# Editing a minibinder against a Flavobacterium peptidyl-prolyl cis-trans isomerase

The target was a peptidyl-prolyl cis-trans isomerase from Flavobacterium.

Target sequence: METNKADEVKYKQVEEENVSRFAKLKAESLKLPSGLMMKLMTKGSGKKPISGSNVFVHYAGFLENGKLFDSSIEEISRKFGKFDQNRADAHQYTPLPCVAGNYQFIPGFNEGVSKMNFGDKAILFIPSNLAYGEAGAGNAIPPNANIIFEVELLEKM

Starting binder: DDDDERYKIAFIIISLINAIVEYYEKNKVKKKKDREKIKKALEILFYLLSKLFGGKTISALLFMYKVKKVIELLSKPDD

Folding the sequences together gives this model.
């Protein structure tokens, strides 16, 4: 995993832009009783998923310092220096399948997606107790990390 | 189409995972032998699903967090 100085400057620049952007968007977000904060970024069709139906999500997950930890979108993964050639070769930069009303993500992500309609894009500001908590998650998510997710809900892949 | 087949398989696996989790939550499985069966079933299904969507550990952390937590609870020793 070799990164030259031009790449390091580029990634640091987009990460710094994210810190400013997230601060502004968080201030504009609705705070829910759970502590989740979210903002609708693009309004889709208004069609609500039927409970039990198959749906699809694209995501990009960030730490508060603007660093990407994972995305289902190849272009975003490239922009933030997280591109995985094996994932691309296997055609696995694709939306994740899930079942409306029985999501299997972290609690804040589940709540946020449950409030979305098809075609919506939203940003979710998830406090650590609705994310990975004190344990964090492997090498990517430190303990007690607050998480930002940009999410798109899709009716078809 | 390969993507269509991958998603068909994925939704079958998700349906099985959801059914097992629902059974565990409703029946308060207490016997060690029965909990080990559920744990093994979830581990196999989780592994198969994670192989379909890449992003090694990171995809597993986001996509299957709830299932992983159930597996961890099933792994804890009882009295």
């Amino acid at each position: 995993m070799e990164t030259n100085k031009a790449d390091e400057v580029k990634y640091k620049q987009v990460e710094e832009e994210n810190v400013s952007r997230f601060a502004k968007l968080k201030a504009e977000s609705l705070k829910l009783p759970s502590g989740l904060m979210m903002k609708l970024m693009t309004k889709g069709s208004g069609k609500k998923p039927i409970s039990g139906s198959n749906v699809f999500v694209h995501y990009a997950g960030f730490l508060e310092n603007g660093k990407l930890f994972d995305s289902s979108i190849e272009e975003i993964s490239r922009k933030f220096g997280k591109f995985d050639q094996n994932r691309a070769d296997a055609h696995q930069y694709t939306p994740l399948p899930c079942v409306a009303g029985n999501y299997q993500f972290i609690p804040g992500f589940n709540e946020g997606v449950s409030k979305m309609n098809f075609g919506d894009k939203a940003i979710l500001f998830i406090p650590s107790n609705l994310a990975y908590g004190e344990a964090g998650a492997g090498n990517a998510i430190p303990p007690n990390a607050n998480i930002i997710f940009e999410v798109e809900l899709l009716e078809k892949m | 189409d390969d993507d269509d087949e991958r998603y068909k398989i994925a939704f079958i696996i998700i349906s099985l995972i959801n059914a097992i989790v629902e059974y565990y939550e409703k029946n308060k499985v207490k016997k060690k032998k029965d909990r080990e069966k559920i744990k093994k079933a979830l581990e196999i299904l989780f592994y198969l699903l994670s192989k379909l969507f890449g992003g090694k550990t990171i995809s597993a952390l986001l996509f299957m967090y709830k299932v992983k937590k159930v597996i961890e609870l099933l792994s804890k020793p009882d009295d």

All structures and outcomes below were computed, with designs compared by interface score and none measured in an experiment.

## Mutant 1

F11V and L52H were predicted to bind far worse than the starting binder, which remained the template for further edits. Phe11, in the binder's first helix, had rested against target Asn54, Phe56, Pro97 and Cys98, while Leu52, in the second, had hydrogen-bonded through its backbone to target Gln92. Valine may have been too short to replace the ring, but the mutant could not be placed reliably.

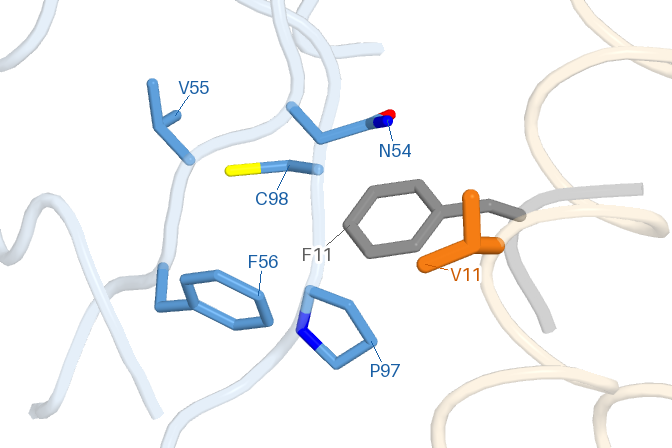
F11V beside target Asn54, Phe56 and Pro97, with the old side chain gray, the new one orange and target residues blue. Each close-up shows one of several predicted models, with close polar atoms joined by dashes; the text follows the consensus of the predictions, so the two can differ.

## Mutant 2

F11S, N18S, G54E and M64T made a design far inferior by the score, with no dependable binding mode. Serine removed the Phe11 ring. The other edits affected Asn18, hydrogen-bonded to target Gln104; loop residue Gly54, backbone-bonded to target Gln92; and the peripheral Met64.

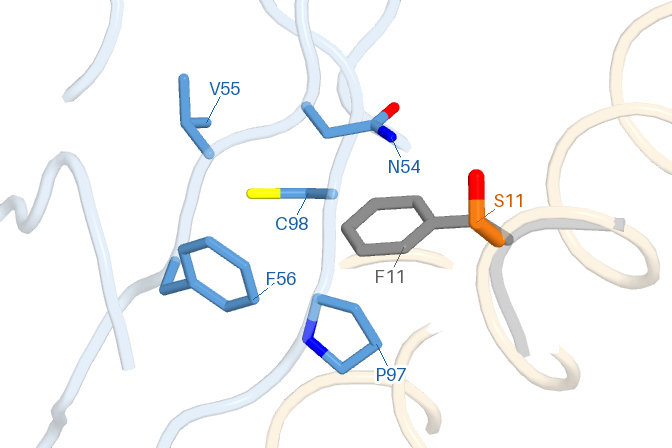
F11S overlaid on the earlier pose, near target Phe56 and Pro97.

## Mutant 3

With D4S, Y7F, I14E and F63V, a much weaker binder was expected, and its placement was uncertain. Binder Tyr7 had hydrogen-bonded to target Thr94 and the Pro95 backbone, and phenylalanine lacks its hydroxyl. Binder Ile14 and Phe63 had both covered target Pro97, where added charge or lost bulk could also have hurt.

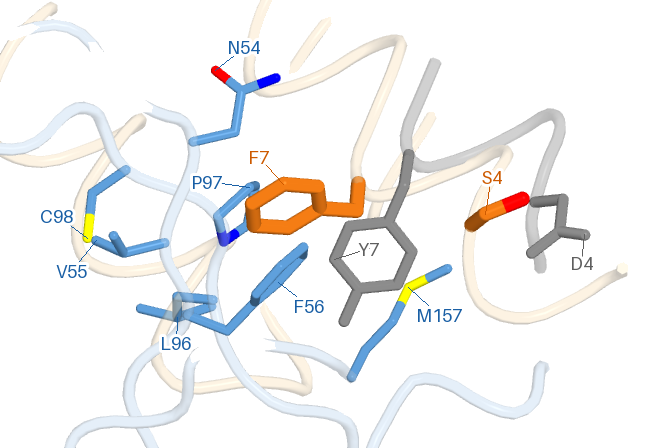
Y7F and D4S on the earlier pose, near target Phe56, Pro97 and Met157.

## Mutant 4

R6G, F11Y, K66Q and V67I were predicted to bind much worse, leaving no trustworthy complex. Glycine removed the side chain of binder Arg6, a residue hydrogen-bonded to target Thr94 and the His91 backbone. Tyrosine added a hydroxyl that may have crowded the Phe11 site. The other edits lay near target Gln104.

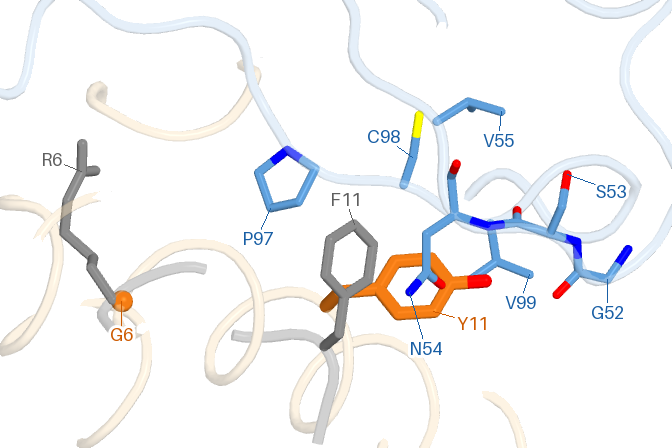
F11Y and R6G on the earlier pose, with target Asn54, Pro97 and Cys98.

## Mutant 5

Y7N, A60I, F63M and K66D proved far inferior by the score. Binder Tyr7 had lain against target Phe56, Pro97 and Met157; Asn7 reached only Phe56 and made neither hydrogen bond. In the third helix, Met63 gave up target Leu96, Pro97 and Phe105, Asp66 only grazed the surface, and Ile60 stayed clear. Losing two rings probably loosened the hydrophobic core of the interface.

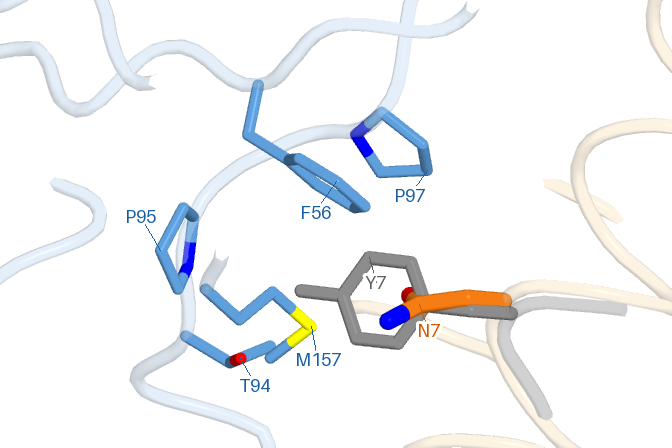
Y7N with target Phe56, Thr94, Pro95, Pro97 and Met157.

## Mutant 6

D4I, F11Y, F63V and Y65I gave what was expected to be a far weaker binder. Three aromatic positions changed, including binder Tyr65, which had nestled against target Phe105, Ile106, Pro107 and Tyr132. Branched aliphatic side chains offer less flat surface than rings, though no reliable structure emerged to test that explanation.

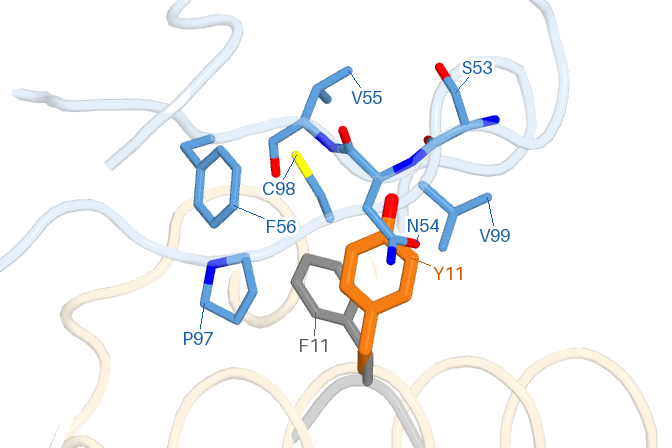
F11Y superimposed on the earlier pose, beside target Asn54, Phe56 and Pro97.

## Mutant 7

S59F and K66Q, both in the third helix, left the score essentially unchanged, and the template was kept. Phe59 reached target Leu96, while Gln66 retained contact with target Gln104 and hydrogen-bonded to the Phe105 backbone. Losses may have offset these gains: binder Phe53 left Leu96, and binder Tyr65 lost its backbone bond to Gln104.

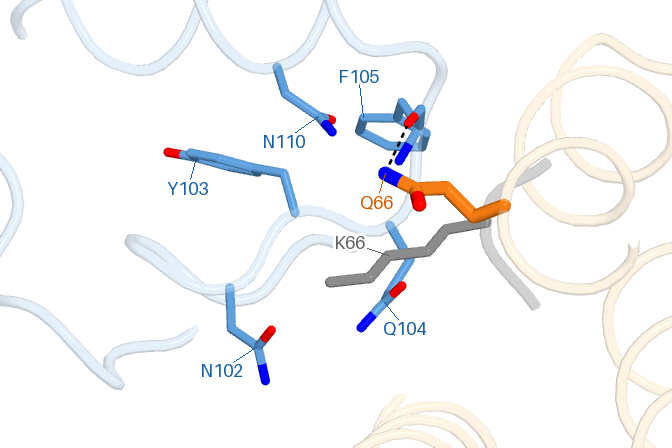
K66Q near target Gln104 and Phe105.

## Mutant 8

The first-helix edits R6Q and A10N were predicted to bind far worse, with no credible placement. Glutamine may have been too short for the hydrogen bonds of Arg6. Alternatively, polar Asn10 may have fitted poorly where alanine had brushed target Pro97.

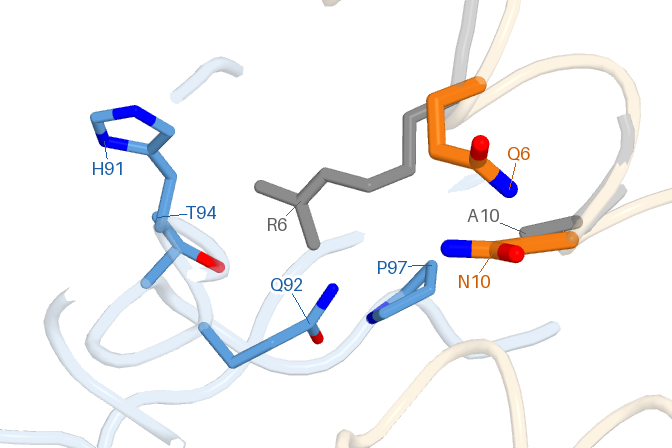
R6Q and A10N near target His91, Thr94 and Pro97.

## Mutant 9

N18S and L61P were predicted to bind about as well as the template and were not retained. Ser18 still hydrogen-bonded to target Gln104 and added Asn102. Pro61 met target Asp70, Tyr132 and Ile141, where leucine had only skimmed Ala137. Meanwhile, backbone bonds to target Gln92 switched from binder Lys51 and Leu52 to Phe53 and Thr57, and binder Arg6 lost its bond to target Thr94.

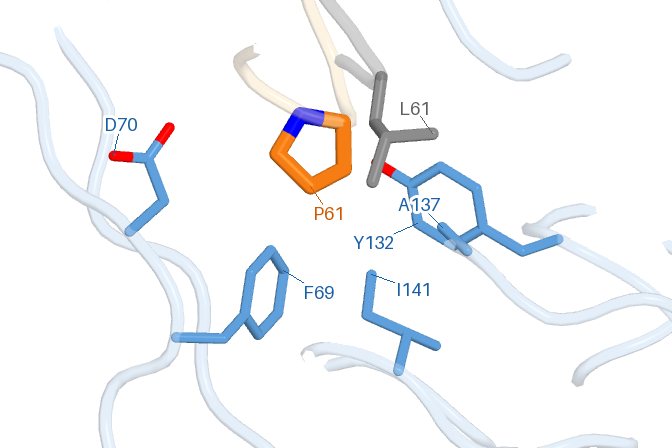
L61P among target Asp70, Tyr132 and Ile141.

## Mutant 10

Y7A, A10L, I58V and L62F were markedly inferior by the score. The binder adopted a different pose, with neither Ala7 nor Leu10 holding the target. In the third helix, Leu62 had filled an aromatic pocket formed by target Tyr59, Phe105, Phe109 and Phe149. Phe62 sat instead against Leu96, Phe105, Ile106 and Phe109, while binder Val58 moved to Tyr59 and Phe149.

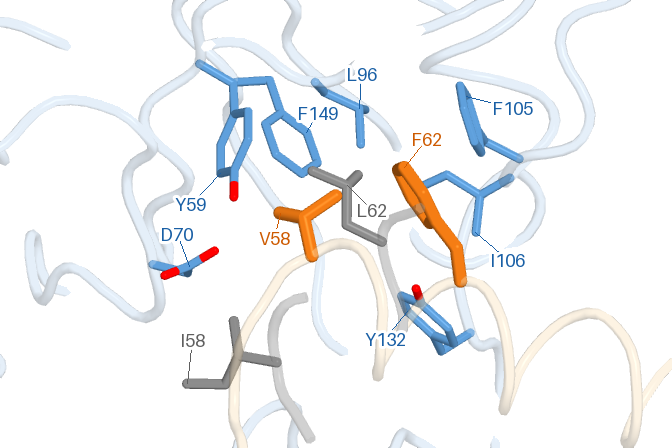
L62F and I58V with target Tyr59, Phe105 and Phe149.

## Mutant 11

A much weaker binder was expected from R6K, L52E, G54R and L62F, which yielded no convincing complex. Lysine offers fewer hydrogen-bonding groups than arginine, two charges entered the turn that gripped target Gln92, and the pocket residue grew. Any of these could have contributed.

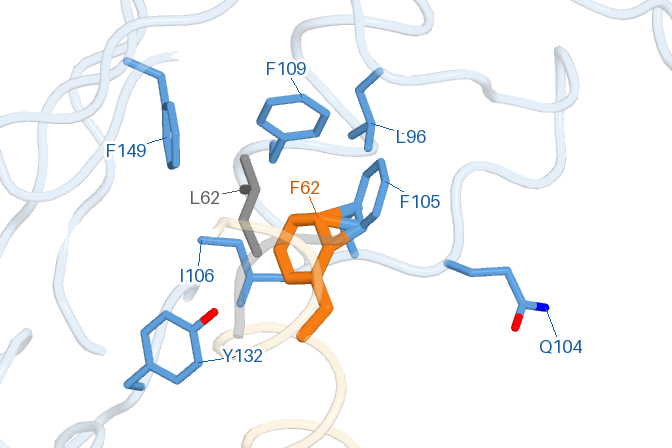
L62F near target Phe105, Phe109 and Phe149.

## Mutant 12

D4E and I58P made no clear difference to the score, so the template stood. The longer Glu4 reached target Met157, whereas Pro58 lost isoleucine's contacts with target Phe69, Asp70 and Ala140. Those contacts were apparently dispensable, or their loss was offset.

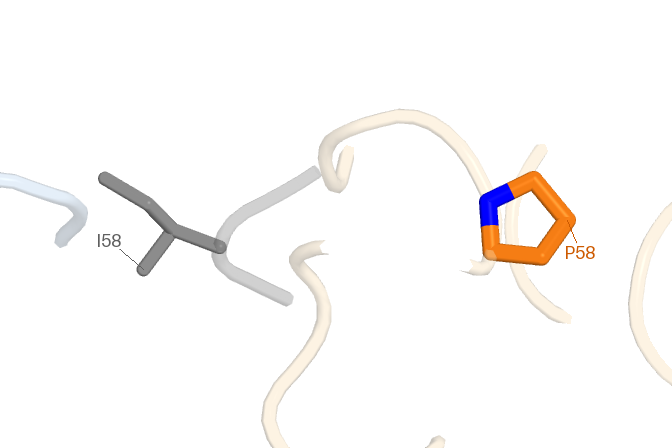
I58P with the old binder overlaid on the new pose, and no target residue close enough to draw.

## Mutant 13

D3Y and F11S were predicted to bind far worse, without a reliable structure. Binder Asp3 had only grazed target His91 and Met157, so loss of the Phe11 ring was the likelier cause, although it was never tested alone.

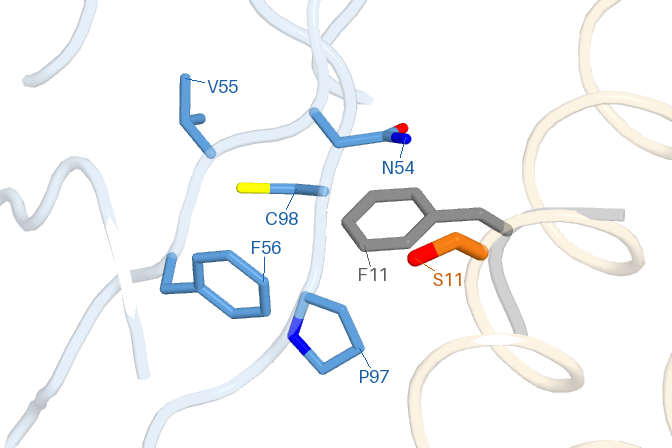
F11S beside target Asn54, Phe56, Pro97 and Cys98.

## Mutant 14

G55E and S59R were superior by the score, and this mutant became the template. Neither Glu55, in the loop, nor Arg59, in the third helix, touched the target steadily. Binder Leu62 gained contact with target Ile106, but the contacts did little to explain the improvement.

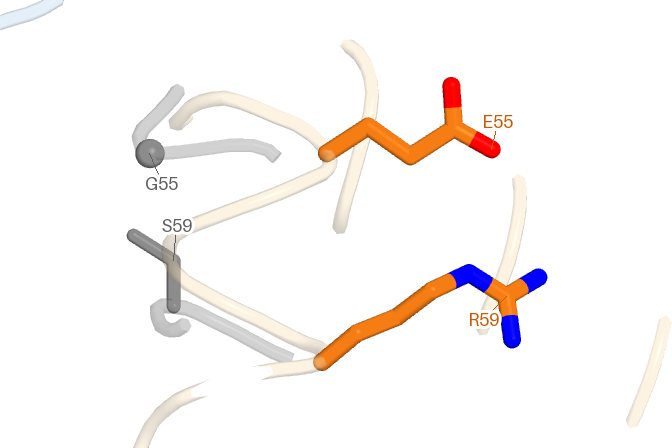
S59R and G55E with the old binder overlaid on the new pose, and no target residue within drawing range.

## Mutant 15

V21I, T57K, I58E and L61A were predicted to bind better than the new template, and all four were carried forward. Positions 57 and 58 had lacked steady contacts in that template. Now Lys57 met target Gly138, and Glu58 lay against target Phe69, Ala140 and Ile141 while hydrogen-bonding to the Asn139 and Ala140 backbones. A carboxylate suits a loop's exposed backbone amides.

Ala61 settled against target Tyr132, which binder Tyr65 left, and Ile21 made no steady contact. Binder Lys56 gained a salt bridge to target Asp70, and binder Leu62 a backbone bond to target Ile106. The smaller alanine may have let the helix approach more closely, but no edit was isolated.

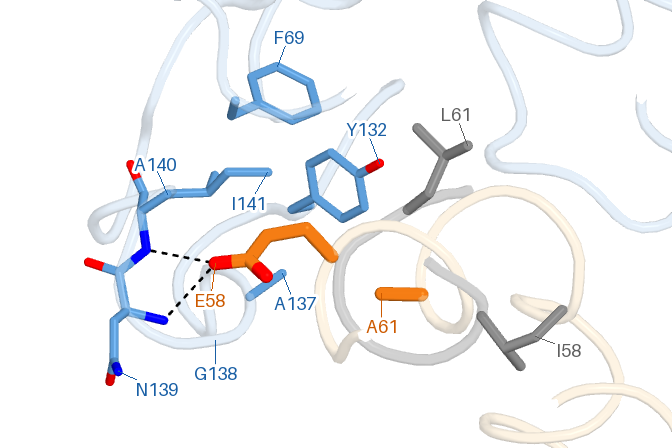
I58E and L61A near target Phe69, Tyr132, Asn139 and Ala140, with the old binder overlaid on the new pose.

## Mutant 16

Y7A and I14M were expected to give a far weaker binder than mutant 15, which remained the template. The pose shifted: Ala7 lost all of tyrosine's contacts, Met14 left target Pro97, and binder Arg6 lost both hydrogen bonds. The first helix seemed to have lost its anchorage.

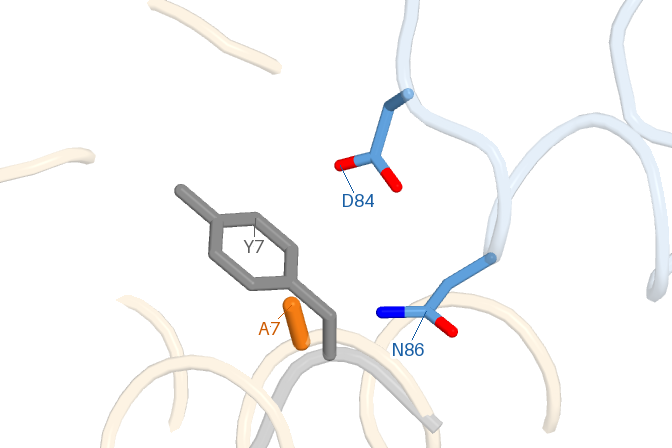
Y7A near target Asp84 and Asn86, with the old binder overlaid on the new pose.

## Mutant 17

Y7L and L62F were inferior to the template by the score and were dropped. Leu7 kept target Phe56 and Met157 but lost both prolines and both hydrogen bonds. Phe62 touched more pocket residues than leucine had, yet lost the backbone bond to target Ile106. More contact there did not ensure a better design.

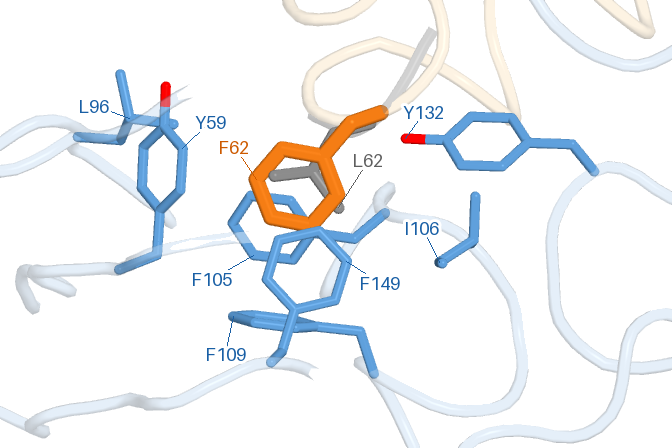
L62F among target Tyr59, Phe105, Ile106, Phe109 and Phe149.

## What the target wants

Mutant 15 was the best design overall, carrying V21I, G55E, T57K, I58E, S59R and L61A, and was predicted to bind better than the starting binder.

Final binder: DDDDERYKIAFIIISLINAIIEYYEKNKVKKKKDREKIKKALEILFYLLSKLFGEKKERAALFMYKVKKVIELLSKPDD

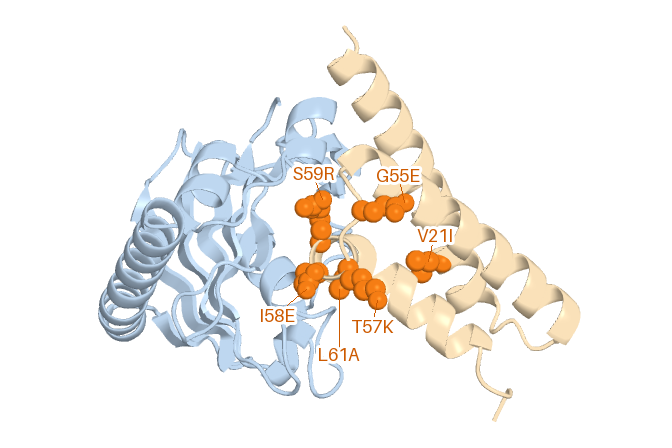
The final complex, with the target pale blue, the binder pale orange and side chains that differ from the start as orange spheres.

The predictions favored keeping the binder's hydrophobic core: Phe11 and Ile14 over target Pro97, Phe63 against target Leu96 and Phe105, Leu62 in the aromatic pocket, and Tyr65 beside target Pro107. Binder Tyr7 appeared to need both its ring and its hydroxyl, with Arg6 hydrogen-bonding alongside it. Every mutant altering these positions fared worse, though always with several edits at once.

The gains came with edits around the start of the third helix. There the predictions favored Glu58 facing target backbone amides, a small Ala61, and basic residues near target Asp70. In the final model, both Lys56 and Arg59 of the binder formed salt bridges to Asp70, although Arg59 also approached the like-charged target Arg87.

Binder positions 18 and 66 tolerated some polar alternatives. The predictions argued against removing the interface rings, adding a hydroxyl to Phe11, enlarging Leu62, or placing charges at positions 52 and 54, where the binder's backbone held target Gln92.